The target was a type II toxin-antitoxin system RelE/ParE family toxin from Actinomycetes.

Target sequence: MTAEPRWIPEAVKDLQNGYDWYNKRKPGLGRQLAVDLYKTVDQALQNPLMPRKYKHPKLPAEPWIRKIQLRRFDEYGLFYTVFNGTFWIVAVAHAKRKPGYWIDRLDHLG

Starting nanobody, numbered sequentially: QVQLQESGGGLVQAGGSLRLSCAAAGRTSSFIFVGWFRQAPGKEREFVGTMLWITGITYYADSVKGRFIISRDNAKNTVYLQMNSLKPEDTAVYYCAADVYSRSVNEAIIYWGQGTQVTVSS

Here is the predicted structure of the unmutated complex.
């Protein structure tokens, strides 16, 4: 596993959208979301297999997907995997979105 | 540990342009923001602009919007502040700052450069 996490392009957009949405509500909240996300990514990097595998009927058997809920911004989940030795951030998904809407992003791994 | 080194400051006439550079050393994957602050004598340090690192999207203080442009060169780990249409009010020490996630304290830490003087004469 590399020391550098990789981001699927749509996951980068997830961060941008969340950042902008919270900053519209109050200046500084976007930064706080970004910090919470980086803490969560680091938690996953330290113990990538500790969370249970995320289950969804459309997910392939491999690669697995695991989820960690953000601590402060707990309506968001970090979805990630390890693929070919690389830690991938697949989605930063808001709980009100349809579960598994990001699954087709797995075509972007590699 | 992150180290930041600014360069490019100097004396310039009002209406002129200047480009500041901030060379970053250290693990850039932990960068959340990299940006610029400034401090005029007797005033509080004020925000100038920043880049959300992973997205490359920039944000600016109203006082510099449209005149200042933040960019980066990934190959050199360098962030730039292009300052156009400079005014005497822009005179300040300009600081590069990086907002960096630190595992050891489980929090974001701000690292500061030493600053570079920009003086805009009327």
């Amino acid at each position: 596993m590399t020391a550098e996490p990789r981001w699927i392009p749509e996951a980068v957009k997830d961060l941008q959208n969340g950042y902008d949405w919270y900053n519209k509500r109050k200046p500084g909240l976007g930064r706080q979301l970004a910090v919470d996300l980086y803490k969560t990514v680091d938690q996953a990097l330290q113990n990538p297999l500790m969370p249970r595998k995320y289950k969804h009927p459309k997910l392939p058997a491999e690669p697995w997907i695991r989820k960690i809920q953000l601590r402060r911004f707990d309506e968001y989940g970090l979805f990630y995997t390890v693929f070919n030795g690389t830690f991938w951030i697949v989605a930063v998904a808001h709980a009100k979105r349809k579960p598994g809407y990001w699954i087709d992003r797995l075509d972007h791994l590699g | 540990q992150v180290q930041l080194q600014e360069s490019g400051g100097g004396l310039v006439q009002a209406g002129g342009s200047l480009r500041l550079s901030c060379a970053a050393a250290g693990r850039t994957s932990s960068f959340i923001f990299v940006g610029w602050f400034r401090q005029a004598p007797g005033k509080e340090r004020e925000f100038v602009g920043t880049m959300l690192w992973i997205t490359g999207i920039t944000y600016y203080a109203d006082s510099v919007k449209g005149r200042f442009i933040i960019s980066r060169d990934n190959a050199k780990n360098t962030v730039y502040l292009q300052m156009n249409s400079l005014k005497p009010e822009d005179t300040a020490v300009y600081y590069c700052a990086a907002d960096v996630y630190s595992r050891s304290v489980n929090e974001a830490i701000i690292y500061w450069g030493q600053g570079t003087q920009v003086t805009v004469s009327s």

All structures, and the effects of all sequence changes, were computed rather than measured.

## Variant 1: positions 30 and 103

All told, Ser30Thr + Arg103Tyr was predicted to bind much more weakly than the starting nanobody. In CDR3, Arg103 had formed a salt bridge with target Asp42 and reached target Gln46. Tyrosine merely rested against Asp42, and binder Tyr101 lost its hydrogen bond to that aspartate. CDR1 position 30 only grazed target Tyr38 either way, making the lost charge the likelier cause.

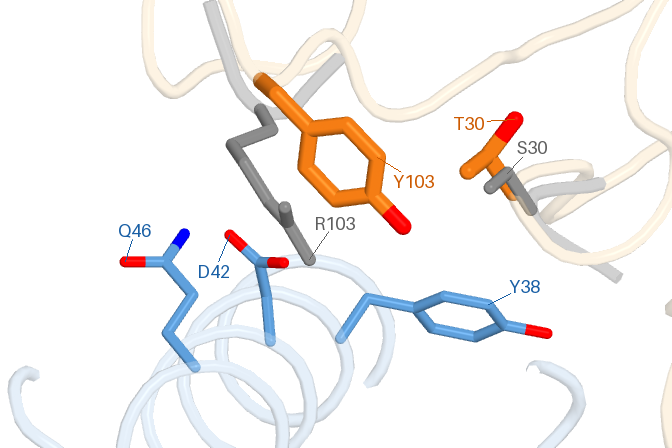
Arg103Tyr and Ser30Thr near target Tyr38, Asp42 and Gln46, with old side chains gray, new ones orange and target residues blue. These views use one predicted model apiece and draw its polar contacts as dashes; a bond that most other predictions lack is treated as absent in the text.

## Variant 2: positions 29, 30, 55 and 99

Set against the incumbent, still the starting design, Ser29Asn + Ser30Met + Thr55Tyr + Asp99Tyr was a weaker predicted binder. Met30 gained packing on target Tyr38, and Tyr55 in CDR2 kept threonine's contacts. However, position 29 lost its hydrogen bond to target Glu4, position 99 its salt bridge to target Arg31, and binder Phe31 its backbone hydrogen bond to Tyr38. The added bulk apparently could not replace these polar links.

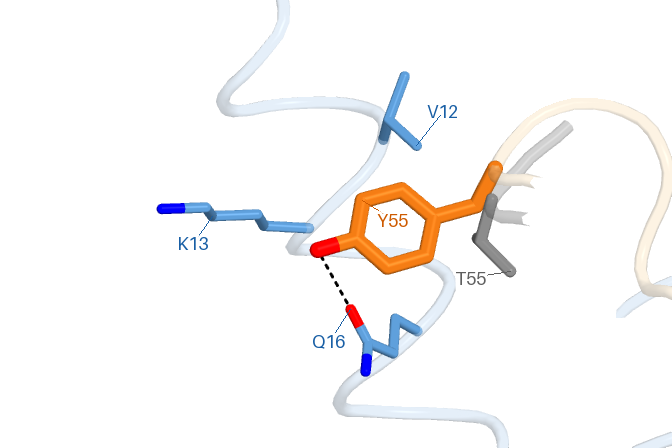
Thr55Tyr beside target Val12, Lys13 and Gln16.

## Variant 3: positions 33, 54, 99 and 101

The modelled grip of Phe33Arg + Ile54Val + Asp99Glu + Tyr101Phe was tighter than before. The longer Glu99 kept the salt bridge to target Arg31 and added packing against it. Val54 stayed on target Trp7 while trading Leu15 for Val12, and Phe101 kept tyrosine's packing without its hydrogen bond. Arg33 put a positive charge near target Arg31, normally unfavorable, though Glu99 may have offset it. No swap could be credited alone, and all four entered the new incumbent.

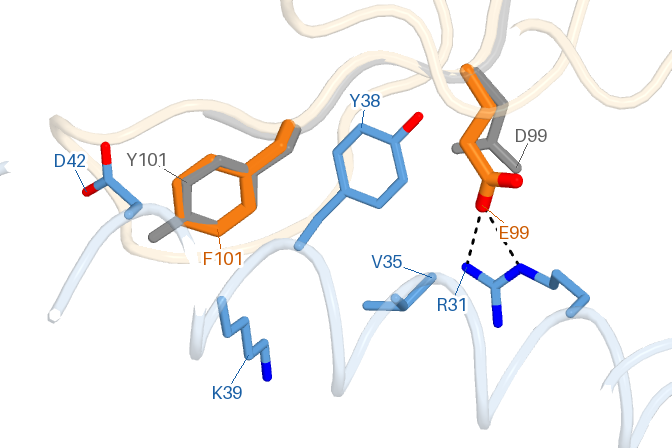
Tyr101Phe and Asp99Glu with target Arg31, Val35, Tyr38, Lys39 and Asp42.

## Variant 4: positions 52 and 99

Overall, Leu52His + Glu99Leu was expected to bind far more weakly. No reliable complex emerged, so only the old contacts offered clues. Leu52 in CDR2 had lain against target Leu15 and Tyr19, a greasy surface perhaps ill suited to polar histidine, and leucine at 99 could not pair with target Arg31's charge.

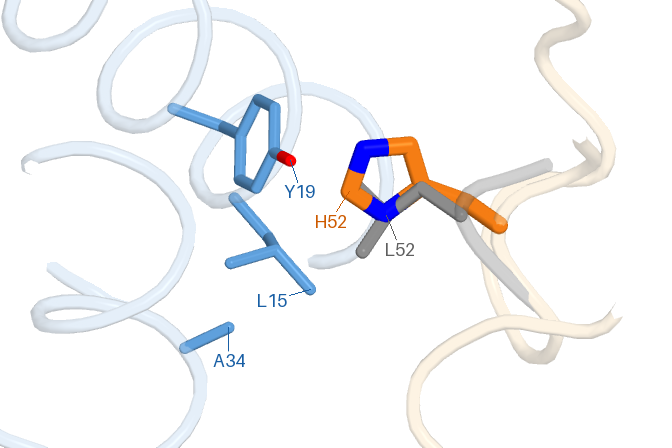
Leu52His near target Leu15, Tyr19 and Ala34.

## Variant 5: positions 54 and 101

Beside the incumbent, Val54Trp + Phe101Gln was a much weaker predicted binder. Its placement on the target was uncertain. Tryptophan may have been too large for valine's spot against target Trp7 and Val12, while glutamine removed the ring that had covered target Tyr38, Lys39 and Asp42.

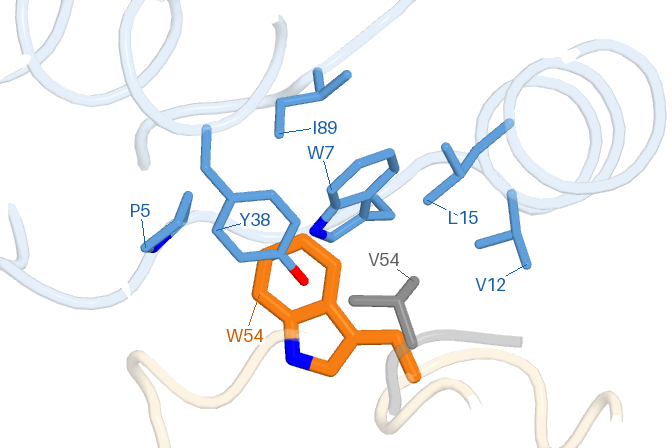
Val54Trp, laid onto the earlier design's pose, among target Pro5, Trp7, Val12, Leu15, Tyr38 and Ile89.

## Variant 6: position 57

Ile57Val tightened the computed grip and was carried forward. This CDR2 residue leaned on target Gln16 both before and after losing a methyl group, so the contacts did not explain the gain.

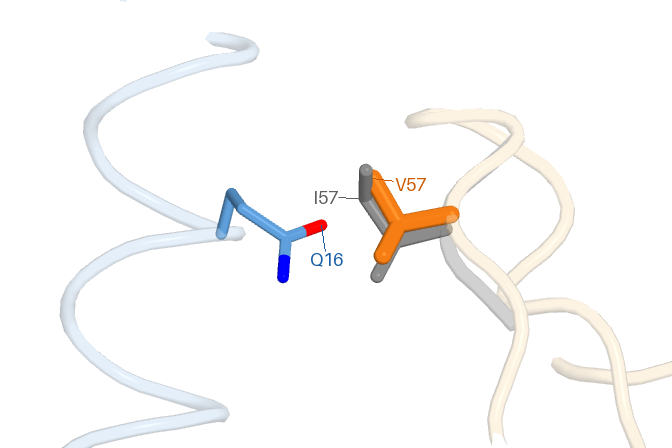
Ile57Val beside target Gln16.

## Variant 7: positions 31, 33, 59 and 107

Taken together, Phe31Leu + Arg33Asp + Tyr59Trp + Glu107Phe was predicted to bind far more weakly. The complex could not be modelled with confidence. The swaps removed the Tyr59 hydroxyl that had bonded to target Asp20 and the Glu107 charge that had paired with target Lys39. Asp33 might have been expected to complement target Arg31, but any benefit was hidden in this combination.

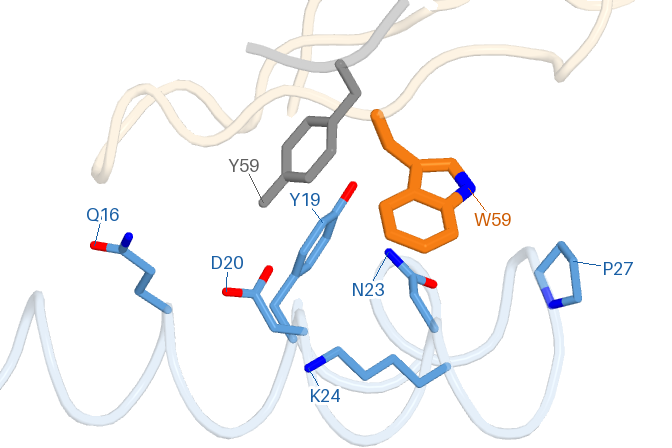
Tyr59Trp near target Gln16, Tyr19, Asp20, Asn23, Lys24 and Pro27.

## Variant 8: positions 55 and 58

Against the incumbent, Thr55Ser + Thr58Ala was a stronger predicted binder and took its place. Thr55 had touched target Val12, Leu15 and Gln16, whereas serine kept only Gln16. Position 58 had no consistent target contact in either form. Smaller side chains may have let CDR2 settle better, but the contacts showed no clear cause.

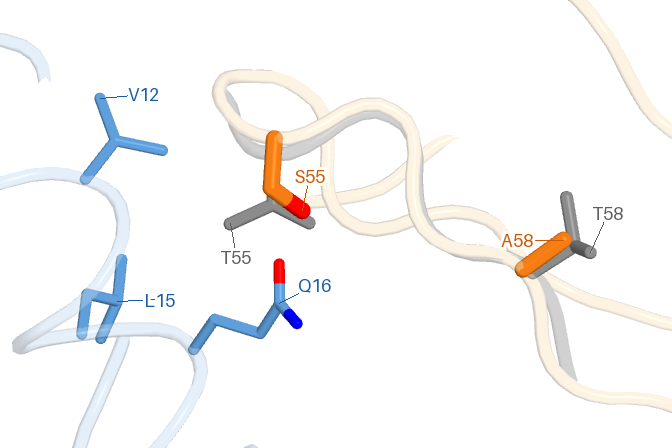
Thr55Ser and Thr58Ala with target Val12, Leu15 and Gln16.

## Variant 9: position 101

With Phe101Tyr, the modelled grip was about as tight as before, and Phe101 stayed. The hydroxyl restored the hydrogen bond to target Asp42, while the ring still covered target Tyr38, Lys39 and Asp42. That bond seemed dispensable, perhaps because it only replaced bonds to water.

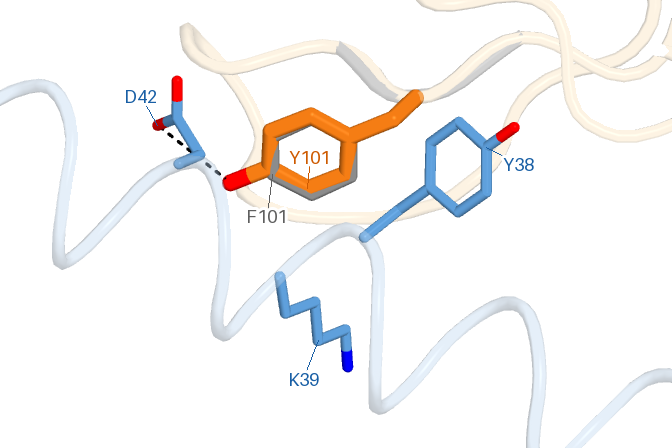
Phe101Tyr against target Tyr38, Lys39 and Asp42.

## Variant 10: position 31

All told, Phe31Leu made no real difference to predicted binding and was not kept. This CDR1 residue bonded to target Tyr38 through its own backbone, which leucine did equally well. The swap was therefore unlikely to explain variant 7 by itself.

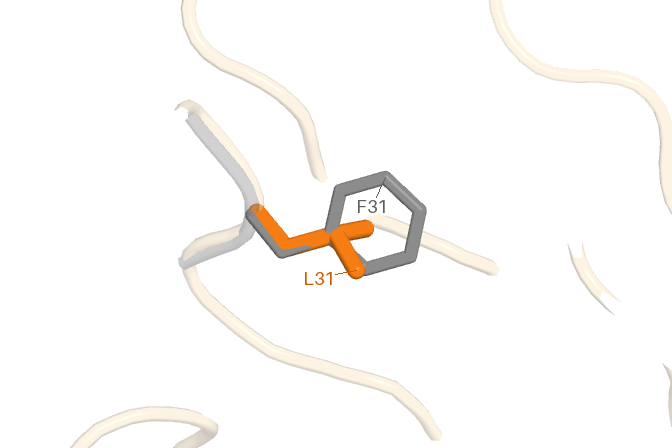
Phe31Leu, with no target residue close enough to be drawn.

## Variant 11: positions 55, 59, 106 and 107

Compared with the incumbent, Ser55His + Tyr59Val + Asn106Ser + Glu107Leu was a far weaker predicted binder. Val59 lost tyrosine's hold on target Tyr19 and Asp20, and Leu107 lost the salt bridge to target Lys39. His55 only brushed target Val12 and Gln16, while position 106 remained marginal. Contacts were thus stripped from both CDR2 and CDR3, which probably explained the drop.

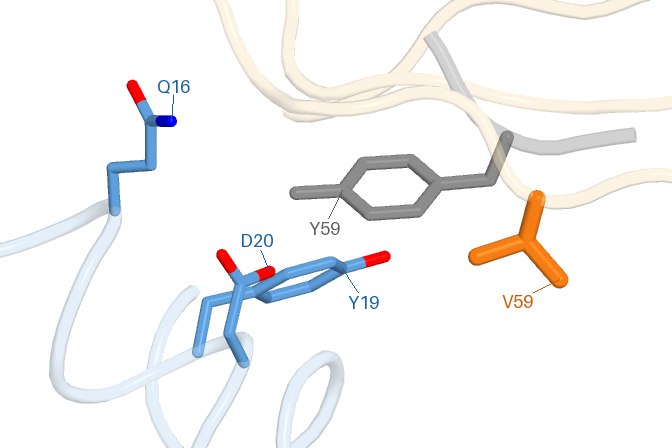
Tyr59Val near target Gln16, Tyr19 and Asp20.

## Variant 12: positions 30 and 99

The computed grip of Ser30Tyr + Glu99Ile was much looser than before. Tyr30 gained packing on target Tyr38 and a hydrogen bond to target Asp42. Ile99 still touched target Arg31 but could not form a salt bridge, and binder Arg33 lost contact with target Tyr19 and Arg31. As in variants 2 and 4, removing this acid accompanied a loss, suggesting that the charge mattered more than the packing.

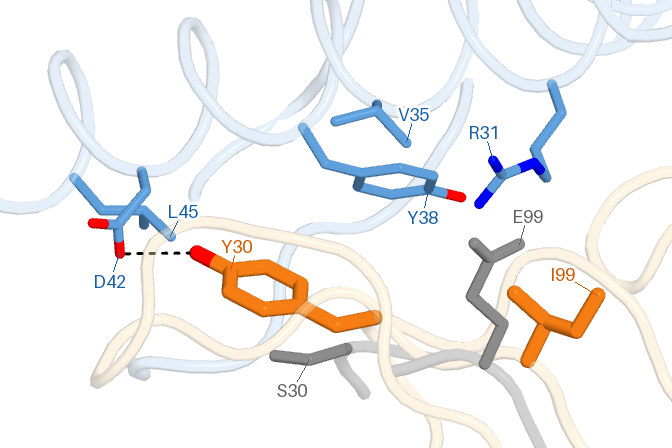
Ser30Tyr and Glu99Ile with target Arg31, Val35, Tyr38, Asp42 and Leu45.

## Variant 13: position 55

On balance, Ser55Arg was expected to bind more weakly. Arginine lay against target Val12 instead of Gln16, and binder Tyr59 lost its packing on target Asp20. A long, charged side chain seemed a poor fit here, consistent with the earlier losses in variants carrying bulky tyrosine or histidine.

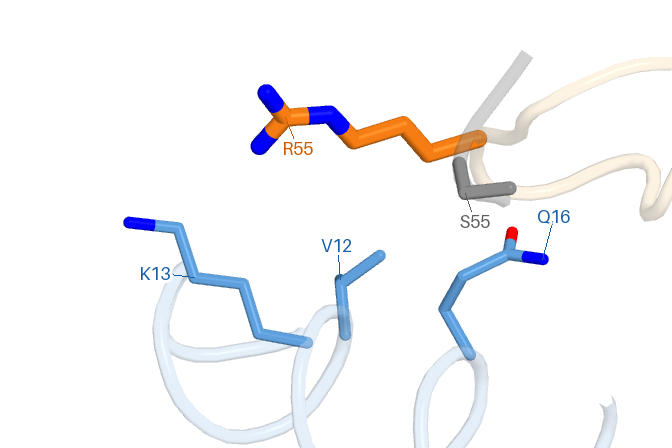
Ser55Arg beside target Val12, Lys13 and Gln16.

## Variant 14: positions 31 and 55

Set against the incumbent, Phe31Asn + Ser55Arg was a much weaker predicted binder. It gave no dependable pose and fell further than Ser55Arg alone, implicating Asn31. Since leucine had been tolerated, binder position 31 may need a hydrophobic side chain to hold CDR1 in shape.

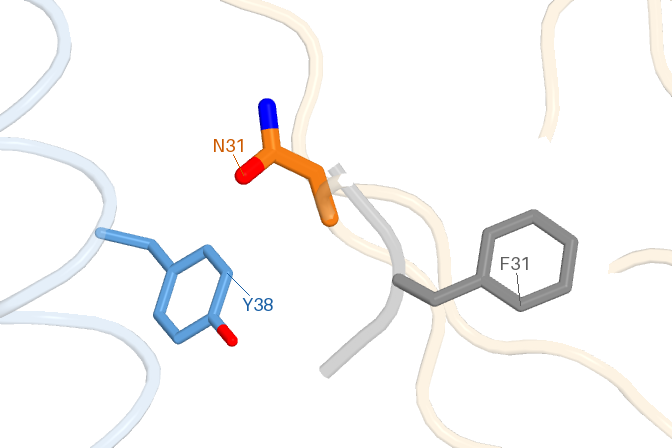
Phe31Asn, laid onto the earlier design's pose, near target Tyr38.

## Variant 15: position 54

Val54Tyr loosened the modelled grip. Tyrosine kept valine's contacts with target Trp7 and Val12 and also reached target Tyr38, while binder Ser55 and Tyr59 gained hydrogen bonds to target Gln16. These gains did not account for the result. Taken with the tryptophan variant, it suggested that large rings crowded this site.

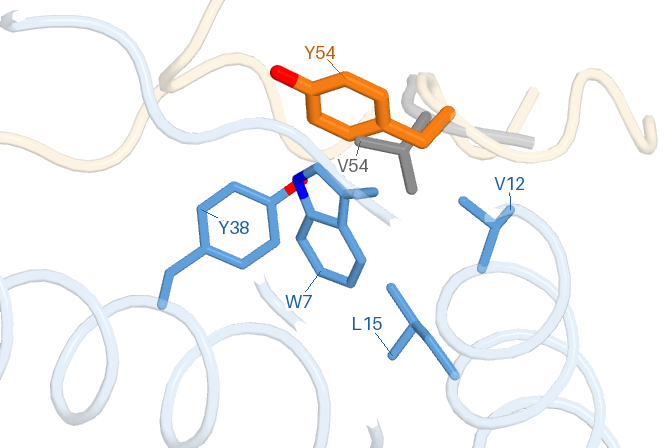
Val54Tyr among target Trp7, Val12, Leu15 and Tyr38.

## Variant 16: positions 30, 57, 59 and 108

In sum, Ser30Gly + Val57Ile + Tyr59Arg + Ala108Gly was predicted to bind about as well as the incumbent, which stayed. Arg59 replaced tyrosine's packing and hydrogen bond with a salt bridge to target Asp20. Gly108 gave up most of alanine's contact with target Val35, Gly30 remained peripheral, and Ile57 still leaned on target Gln16. The salt bridge may have balanced the lost packing and the reversal of Ile57Val.

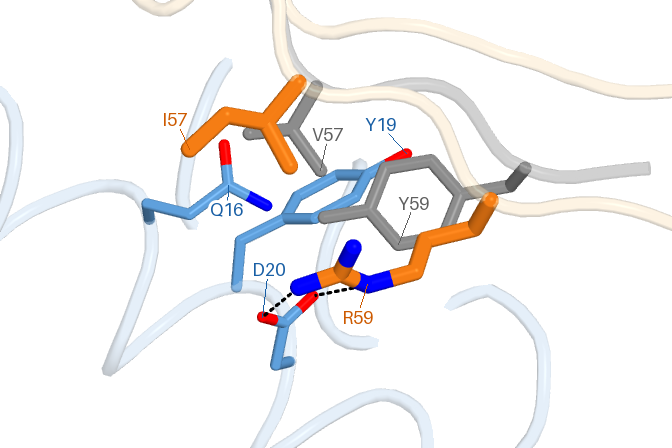
Tyr59Arg and Val57Ile with target Gln16, Tyr19 and Asp20.

## What the predictions favored

The best design was variant 8, carrying Phe33Arg + Ile54Val + Thr55Ser + Ile57Val + Thr58Ala + Asp99Glu + Tyr101Phe. It had a confidently modelled interface and far stronger predicted binding than the start.

Final sequence: QVQLQESGGGLVQAGGSLRLSCAAAGRTSSFIRVGWFRQAPGKEREFVGTMLWVSGVAYYADSVKGRFIISRDNAKNTVYLQMNSLKPEDTAVYYCAAEVFSRSVNEAIIYWGQGTQVTVSS

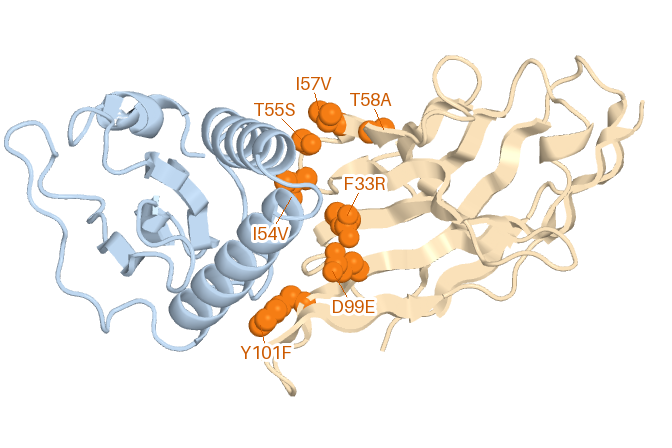
The final complex, with the target pale blue, the binder pale orange and side chains that differ from the start as orange spheres.

The predictions favored complementary charges in CDR3: binder Glu99 for target Arg31, Arg103 for Asp42 and Glu107 for Lys39. Every variant that removed one of these charges lost ground, though always alongside other swaps. Binder position 101 appeared to need an aromatic ring over target Tyr38, Lys39 and Asp42, with the hydroxyl optional.

In CDR2, they favored modest side chains: binder Leu52 on target Leu15 and Tyr19, Val54 on Trp7 and Val12, and Ser55 and Val57 on Gln16. Position 59 seemed to need a polar partner for target Asp20, either tyrosine or possibly arginine. In CDR1, a hydrophobic residue suited position 31, while Ile32 covered target Val35 and Tyr38.

The changes to avoid were bulk at binder positions 54 and 55, asparagine at 31, and trading a salt bridge for hydrophobic packing.